Side-chain swaps in a nanobody modelled against a ChsH2 OB-fold protein

The target, a ChsH2 C-terminal OB-fold domain-containing protein or one domain of it: MESPAFTFAAHAARQELAYQVDAAGLPLWPPQVRGAGWRVSDGLGTVYATTTLRRAGEEPLDLSLVDLDDGVRLMSRIVGVAPEDVSIGMRVRLTWDGEVPLFTPEQDG

The starting binder, a 115-residue nanobody: QVQLVESGGGLVQAGGSLRLSCAASGFTSFPYLAYWYRQAPGKEREWVAAIWLLEGSTEYADSVKGRFTISRDNAKNTVYLQMNSLKPEDTAVYYCYVLARRSYWGQGTQVTVSA

Folding the sequences together gives this model.
């Protein structure tokens, strides 16, 4: 029997960000045993919270909570800007480092 | 290149404990998800526990819930499985799986629980 984590990983291998719905059809995150179904995110969201993760000997990096328009709140990293330039309320879109989902600022019109 | 090294397996009496480690090296990307699965002789593989490495959220198979704890130390790129109250039914080869730029898995470590 496959785990919710394995199902997520199978989607990520196709660069699909999958999330679950519960029995009532409400979005769930993270993937968990009680999930009733799977959906693929459209990859659009808004930064809910952000901080700069600093580790010895490495460049600082962003760690953010992203509210996907799909209705889940997940933790990821905003890339393509300096970590200190990530702000609450910033619109972001899904991007990928291989099979890892990341987010980048949505281009303004 | 990327390597996953599992350790901590061995022989233990029922009721005992073991702590498995999965040390990752050579990663050039930030790992996102890790999990343990196991396979006993003559049985299909089964998942054991998973951890979302950024959030720290965990999930467990029903057969191990309350007895096993998955954890991580992101500074050391290491994932752990603390196995308590071990039963003969827990006897298996335990594998670590890590999702980063692509999927990686270890060679497994044997856990044997004697009656």
């Amino acid at each position: 029997m496959e785990s919710p984590a394995f199902t997520f990983a199978a989607h990520a291998a196709r660069q699909e960000l999958a999330y679950q719905v519960d029995a009532a059809g409400l979005p769930l995150w993270p993937p968990q045993v009680r999930g009733a179904g799977w959906r693929v995110s459209d990859g659009l969201g808004t930064v809910y919270a952000t901080t700069t993760l600093r580790r010895a000997g490495e460049e600082p990096l962003d760690l953010s909570l992203v509210d996907l328009d799909d209705g889940v709140r997940l933790m990821s990293r905003i890339v393509g800007v300096a970590p200190e330039d990530v702000s609450i309320g910033m619109r972001v879109r899904l991007t990928w480092d291989g099979e890892v989902p990341l987010f980048t600022p949505e281009q303004d019109g | 290149q990327v390597q996953l090294v599992e350790s901590g397996g061995g022989l233990v009496q029922a009721g005992g404990s073991l702590r498995l480690s999965c040390a990752a090296s050579g990663f050039t990307s930030f790992p996102y998800l890790a999990y343990w699965y196991r396979q006993a002789p003559g049985k299909e593989r089964e998942w054991v526990a998973a951890i979302w490495l950024l959030e720290g959220s965990t999930e467990y198979a029903d057969s191990v819930k309350g007895r096993f704890t998955i954890s991580r130390d992101n500074a050391k790129n290491t994932v752990y499985l603390q196995m308590n109250s071990l039963k003969p039914e827990d006897t298996a080869v335990y594998y670590c799986y890590v999702l980063a730029r692509r999927s990686y898995w270890g060679q497994g470590t044997q856990v044997t629980v004697s009656a």

The site on the target spans an N-terminal helix (Phe6, Phe8, Ala9), a loop from Trp29 to Val33, strand residues around Met75, and the segment from Asp97 to Leu102. Numbering is sequential along each chain and follows no antibody scheme. All structures and effects are computational predictions, unconfirmed by experiment. Each variant is compared with the template, the best design so far, and every swap is in the binder.

The first variant is p.Phe30Tyr + p.Glu55Leu. In CDR1, Phe30 rests against target Arg55; in CDR2, Glu55 hydrogen-bonds to target Trp29 and touches Met75. The predicted effect is strongly negative. The tyrosine meets target Leu61 and the leucine target Pro30. Leucine cannot keep the hydrogen bond, a plausible cost, though either swap could be responsible.

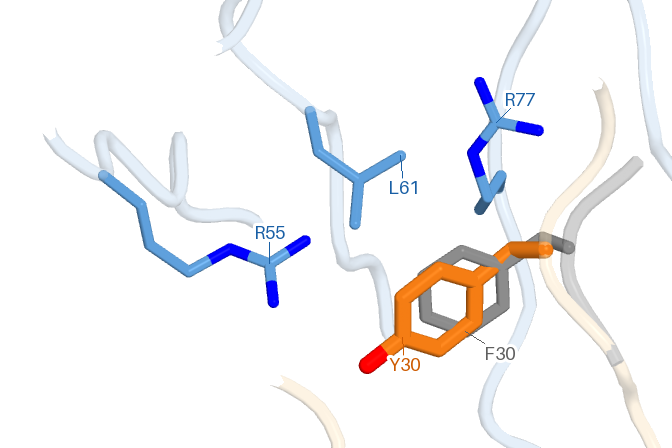
p.Phe30Tyr near target Arg55, Leu61 and Arg77, with the old side chain gray, the new one orange and target residues blue. Throughout, dashed lines are the polar contacts of just the one model drawn; the text follows the consensus of the predictions, so the two can differ.

With p.Phe30Ile, the same ring beside target Arg55 is replaced alone. This variant comes out ahead in the prediction and becomes the template. Ile30 lies against target Leu61 and Arg77, while binder Leu99 loses target Phe8. A compact, branched side chain may fit better between the leucine and the arginine's hydrocarbon stem.

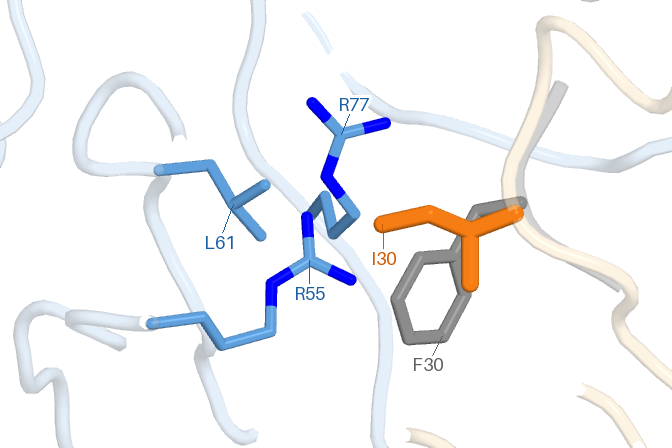
p.Phe30Ile with target Arg55, Leu61 and Arg77.

The swap p.Tyr32Trp enlarges a CDR1 ring that sits among target Phe8, Val100 and Pro101. It falls far behind in the prediction, and no reliable bound arrangement emerges. The double ring is probably too large for this hydrophobic pocket.

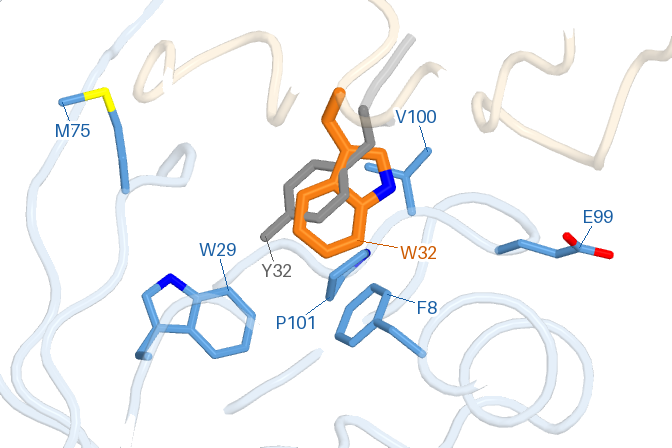
p.Tyr32Trp with target Phe8, Val100 and Pro101.

In CDR3, p.Leu99Phe replaces a leucine touching target Ala9 and Glu99. The predicted effect is large and negative. The phenylalanine keeps only Ala9. Binder Tyr37 gains target Phe6, but Ile30, Trp47 and Tyr97 each lose a contact, suggesting that the rigid ring shifts the whole binder.

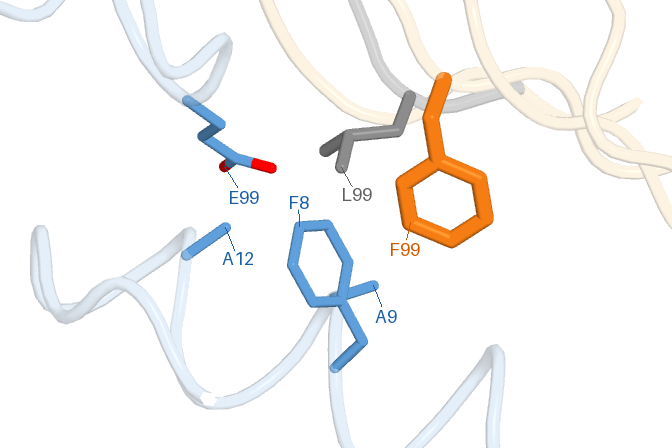
p.Leu99Phe with target Phe8, Ala9, Ala12 and Glu99.

Ser103, the CDR3 residue changed by p.Ser103Lys, hydrogen-bonds to target Glu99 through both side chain and backbone. The variant comes out behind in the prediction. Despite its complementary charge, lysine only grazes Glu99, and binder Tyr35 and Tyr97 lose their contacts with the target helix. Serine's short reach seems to matter more than charge.

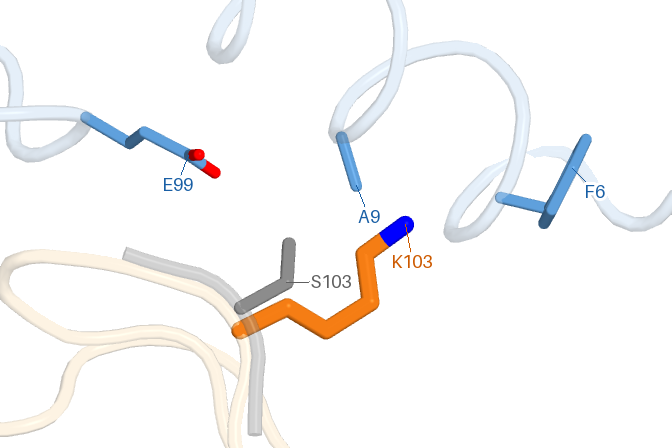
p.Ser103Lys with target Phe6, Ala9 and Glu99.

In p.Leu54Ala + p.Leu99Ile, the CDR2 leucine starts against target Met75 and Ser76, and the CDR3 leucine against target Ala9 and Glu99. The prediction puts the pair far behind, with no dependable placement on the target. Alanine removes hydrophobic surface and isoleucine branches closer to the backbone; either could disturb the fit.

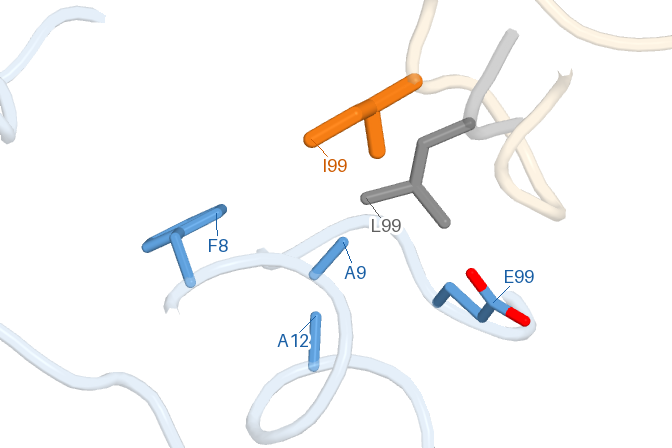
p.Leu99Ile with target Phe8, Ala9, Ala12 and Glu99.

The variant p.Ile30Tyr + p.Arg101Tyr alters the contact with target Leu61 and Arg77, along with a CDR3 arginine that forms a salt bridge to target Asp97 and a backbone hydrogen bond to Glu99. Its predicted effect is strongly negative. Tyr30 keeps its neighbours and adds a hydrogen bond to target Arg55. Tyr101 retains the backbone bond and touches target Asp97 and Gly98, but the salt bridge is gone, a likely though unisolated cost.

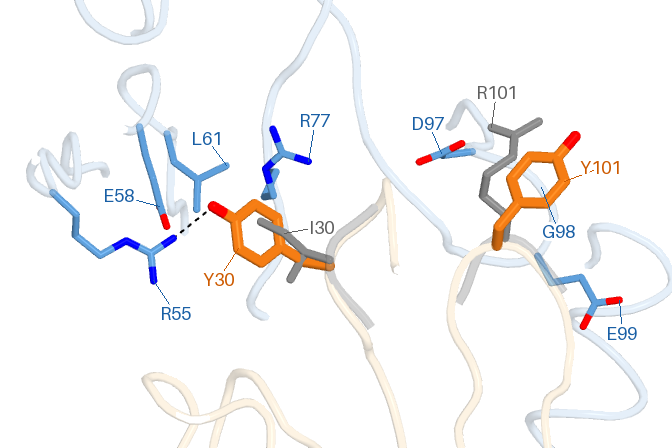
p.Ile30Tyr + p.Arg101Tyr with target Arg55, Leu61, Arg77, Asp97, Gly98 and Glu99.

Next is p.Trp52Arg + p.Leu99Gly. Trp52 in CDR2 covers target Ala5, Pro30 and Pro31, while Leu99 meets target Ala9 and Glu99. The variant lands far behind in the prediction, and its position on the target is uncertain. Putting a charge against the prolines and deleting the leucine side chain may both be costly.

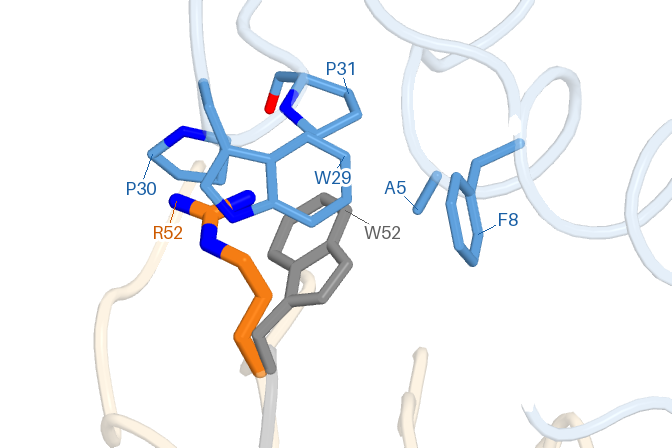
p.Trp52Arg, laid onto the template's pose, with target Ala5, Phe8, Trp29, Pro30 and Pro31.

The pair p.Leu54Gly + p.Ser103His changes the leucine on target Met75 and Ser76 and the serine bonded to target Glu99. The predicted effect is negative by a wide margin. Gly54 only brushes Met75, and His103 touches target Ala9 without the serine's hydrogen bonds. New contacts from binder Tyr32 and Trp52 apparently cannot offset these and other losses.

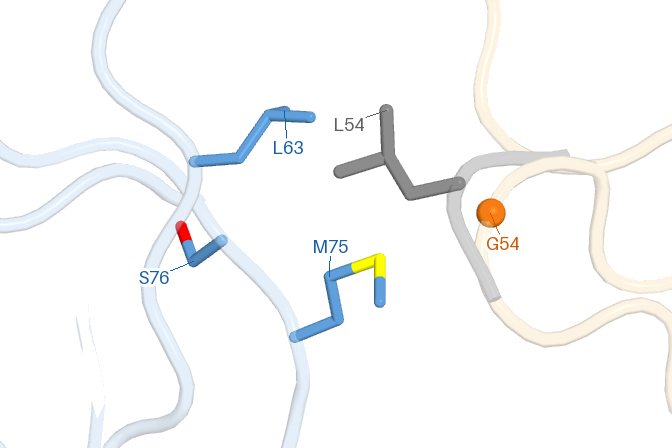
p.Leu54Gly with target Leu63, Met75 and Ser76.

On its own, p.Leu54Phe puts a ring where leucine meets target Met75 and Ser76. It comes out far behind in the prediction. Phe54 keeps both neighbours and also reaches target Leu63 and Arg77, so the contacts do not explain the result. The wider footprint may conceal a strained fit.

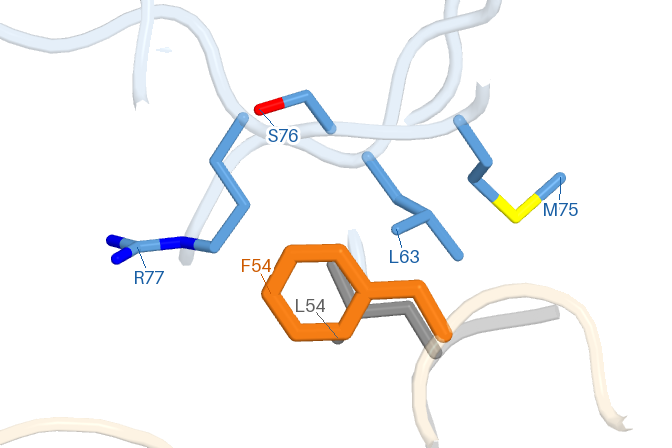
p.Leu54Phe with target Leu63, Met75, Ser76 and Arg77.

In p.Tyr32Phe + p.Ser57Phe, the tyrosine lies among target Phe8, Val100 and Pro101, and the CDR2 serine skims target Pro30. The predicted effect is positive, and both swaps enter the template. Phe32 keeps the same neighbours and Phe57 settles against Pro30. Binder Trp52 gains target Trp29, Glu55 bonds to the target Met75 backbone and Leu99 regains target Phe8, though Ile30 and Trp47 each lose a contact. Removing a hydroxyl from a nonpolar pocket and covering a proline could both help.

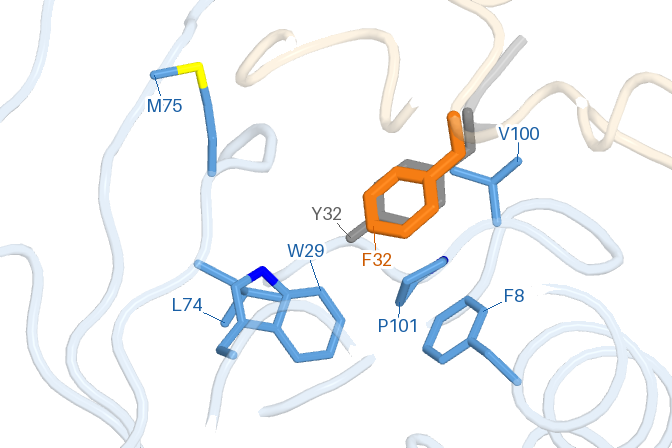
p.Tyr32Phe with target Phe8, Trp29, Met75, Val100 and Pro101.

The variant p.Pro31Leu + p.Arg102Ser changes a CDR1 proline with no lasting target contact and a CDR3 arginine that just reaches target Glu99. It comes out ahead in the prediction and is the new template. Neither replacement engages the target more closely, although binder Ile30 recovers target Arg77. Direct contacts offer little explanation; altered loop shape is one possibility.

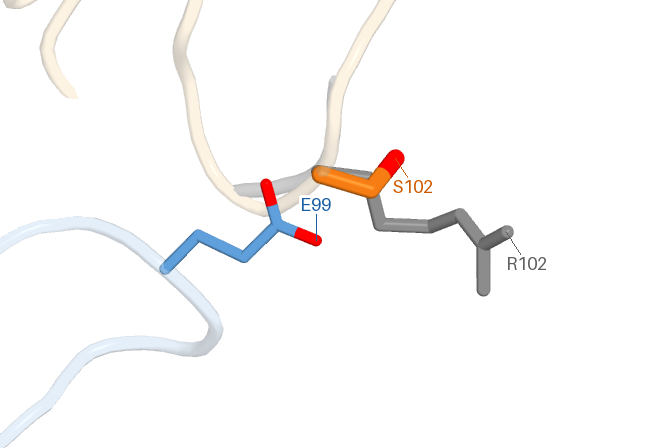
p.Arg102Ser with target Glu99.

With p.Leu54Val + p.Arg101Ile, the changes fall on the leucine now touching target Leu63 and Met75 and on the arginine paired with target Asp97. The predicted effect is strongly negative, and no trustworthy complex is modelled. Valine has less reach and isoleucine cannot form a salt bridge, so separate anchors may weaken together.

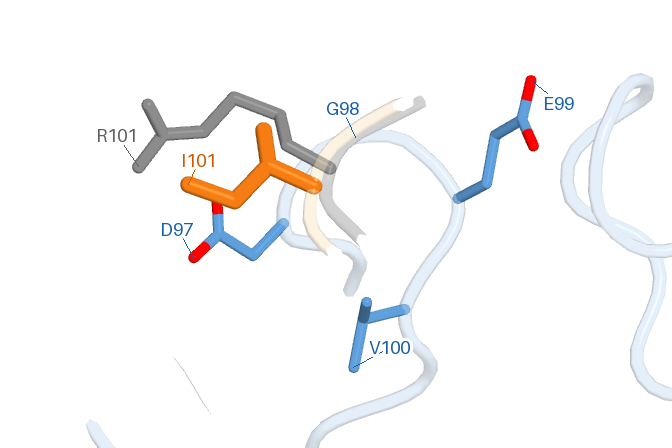
p.Arg101Ile with target Asp97, Gly98, Glu99 and Val100.

The single swap p.Phe57Leu replaces the ring lying on target Pro30. In the prediction it comes out behind. Leucine still touches the proline, which suggests that a flat aromatic face suits it better than a branched aliphatic chain.

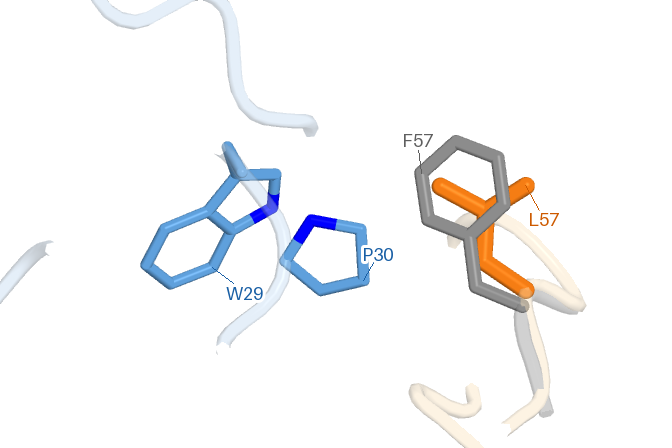
p.Phe57Leu with target Trp29 and Pro30.

For p.Ser103Trp, the starting point is the serine hydrogen-bonded to target Glu99. The predicted effect is negative. Tryptophan rests on target Ala9 instead. Binder Tyr35 and Trp47 gain hydrogen bonds at the target's N-terminus but lose target Phe6 and Val33, respectively. As with lysine and histidine, the Glu99 bonds disappear, pointing to a need for a small polar residue.

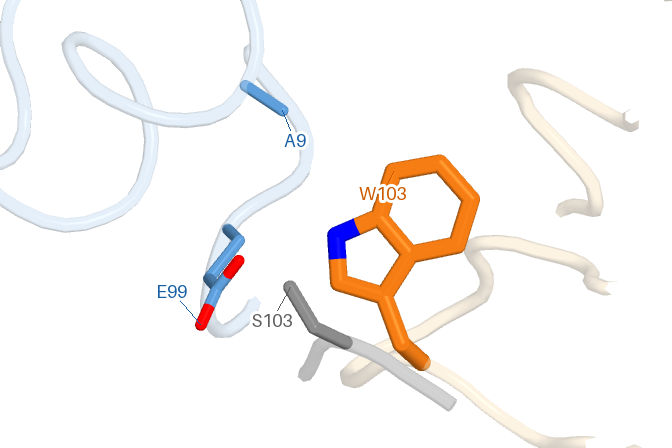
p.Ser103Trp with target Ala9 and Glu99.

In p.Ile30Pro + p.Glu55Leu, the isoleucine touches target Arg77, and the glutamate hydrogen-bonds to target Trp29 and the Met75 backbone. The variant trails far behind in the prediction and cannot be placed with confidence. Leucine again removes the polar side chain, while proline may distort CDR1; their shares are unresolved.

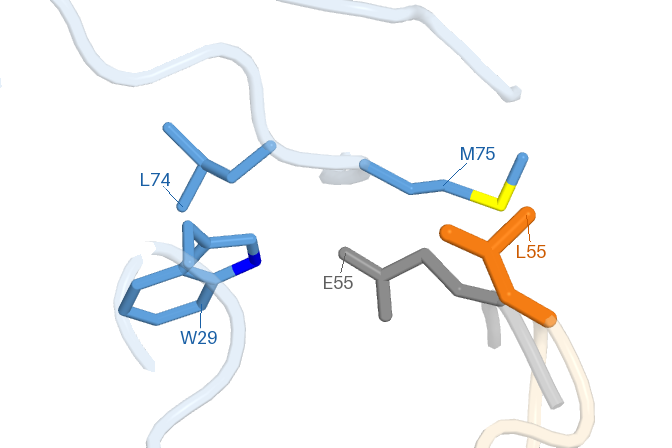
p.Glu55Leu with target Trp29, Leu74 and Met75.

The pair p.Phe32Ile + p.Glu55Phe alters the ring among target Phe8, Val100 and Pro101 and the glutamate bonded to target Trp29 and Met75. A large negative effect is predicted. Ile32 keeps only Val100, and Phe55 touches Met75 without hydrogen bonds. An underfilled pocket and the missing polar links probably both contribute.

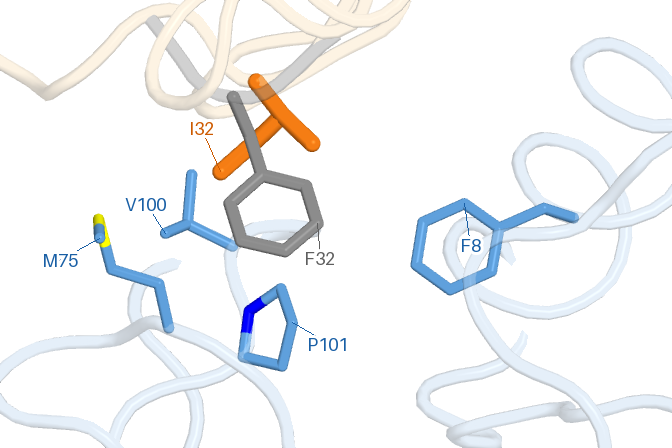
p.Phe32Ile with target Phe8, Met75, Val100 and Pro101.

In CDR3, p.Ala100Val enlarges an alanine in glancing contact with target Glu99 and Val100. The prediction places it far behind. The valine only grazes target Val100, while binder Tyr97 loses target Ala9, Leu99 trades target Phe8 for Val100, and Ile30 changes partners. The added branch may push the loop out of position.

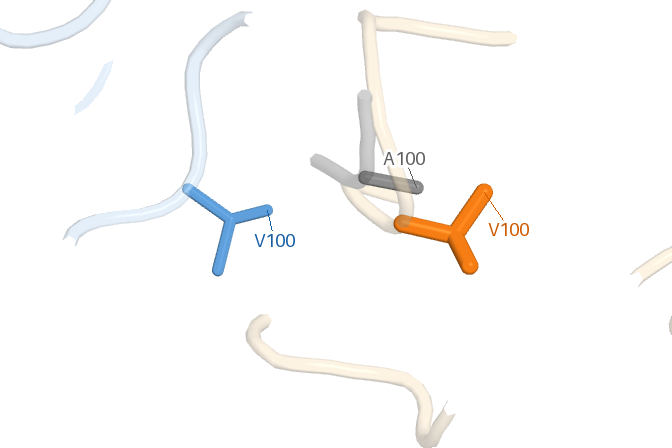
p.Ala100Val with target Val100.

The variant p.Leu33Met + p.Phe57Tyr changes a CDR1 leucine on target Ala5 and the ring on target Pro30. Its predicted effect is strongly negative. Both contacts persist, and Met33 also reaches target Phe8. Binder Tyr35 gains a hydrogen bond to the target Ala5 backbone but loses Phe6, while Trp47 and Glu59 lose target Val33. The binder seems to shift, and neither swap can be singled out.

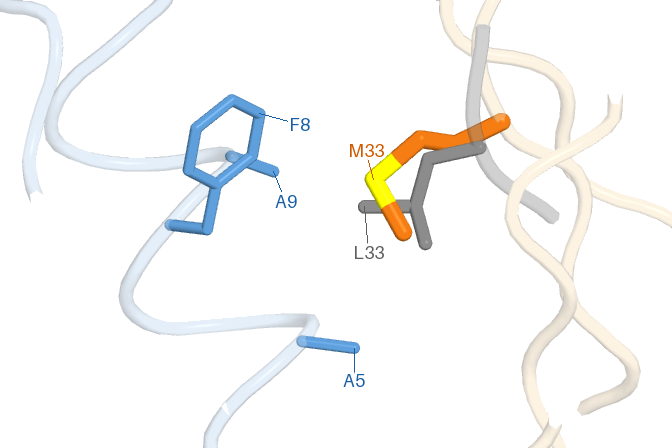
p.Leu33Met with target Ala5, Phe8 and Ala9.

The best design carries p.Phe30Ile + p.Pro31Leu + p.Tyr32Phe + p.Ser57Phe + p.Arg102Ser. It comes out far ahead of the start in the prediction, with a confidently modelled interface.

Its sequence is: QVQLVESGGGLVQAGGSLRLSCAASGFTSILFLAYWYRQAPGKEREWVAAIWLLEGFTEYADSVKGRFTISRDNAKNTVYLQMNSLKPEDTAVYYCYVLARSSYWGQGTQVTVSA

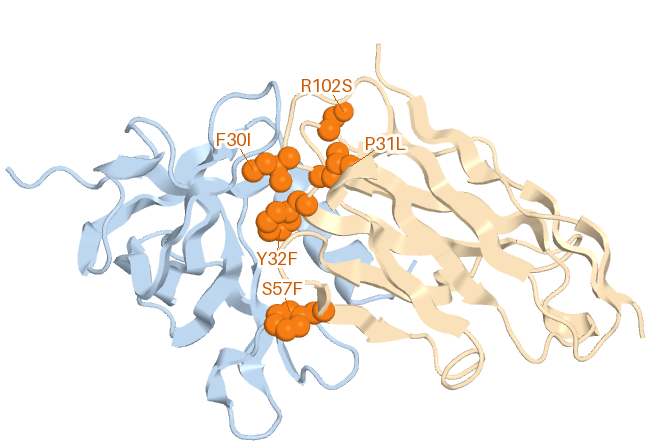
The final complex, with the target pale blue, the binder pale orange and side chains that differ from the start as orange spheres.

The predictions favor closely sized hydrophobic side chains on this target: a single aromatic ring at binder position 32 among target Phe8, Val100 and Pro101, isoleucine at 30 beside target Arg77, and leucines at 54 against target Leu63 and Met75 and at 99 against target Phe8. Binder Trp52 and Phe57 cover the target loop around Pro30. Binder Leu33, Tyr35 and Tyr97 line the target helix, with Trp47 and Glu59 meeting target Val33, though none of these is tested alone.

Among polar contacts, the predictions favor binder Ser103 bonded to target Glu99, Glu55 bonded to target Trp29 and Met75, and Arg101 paired with target Asp97; the evidence for the last two comes only from paired swaps, as does that for binder Leu31 and Ser102. They disfavor extra bulk at binder positions 32, 54, 99, 100 and 103, and exchanging polar anchors for hydrophobic residues, even when the replacement touches more of the target.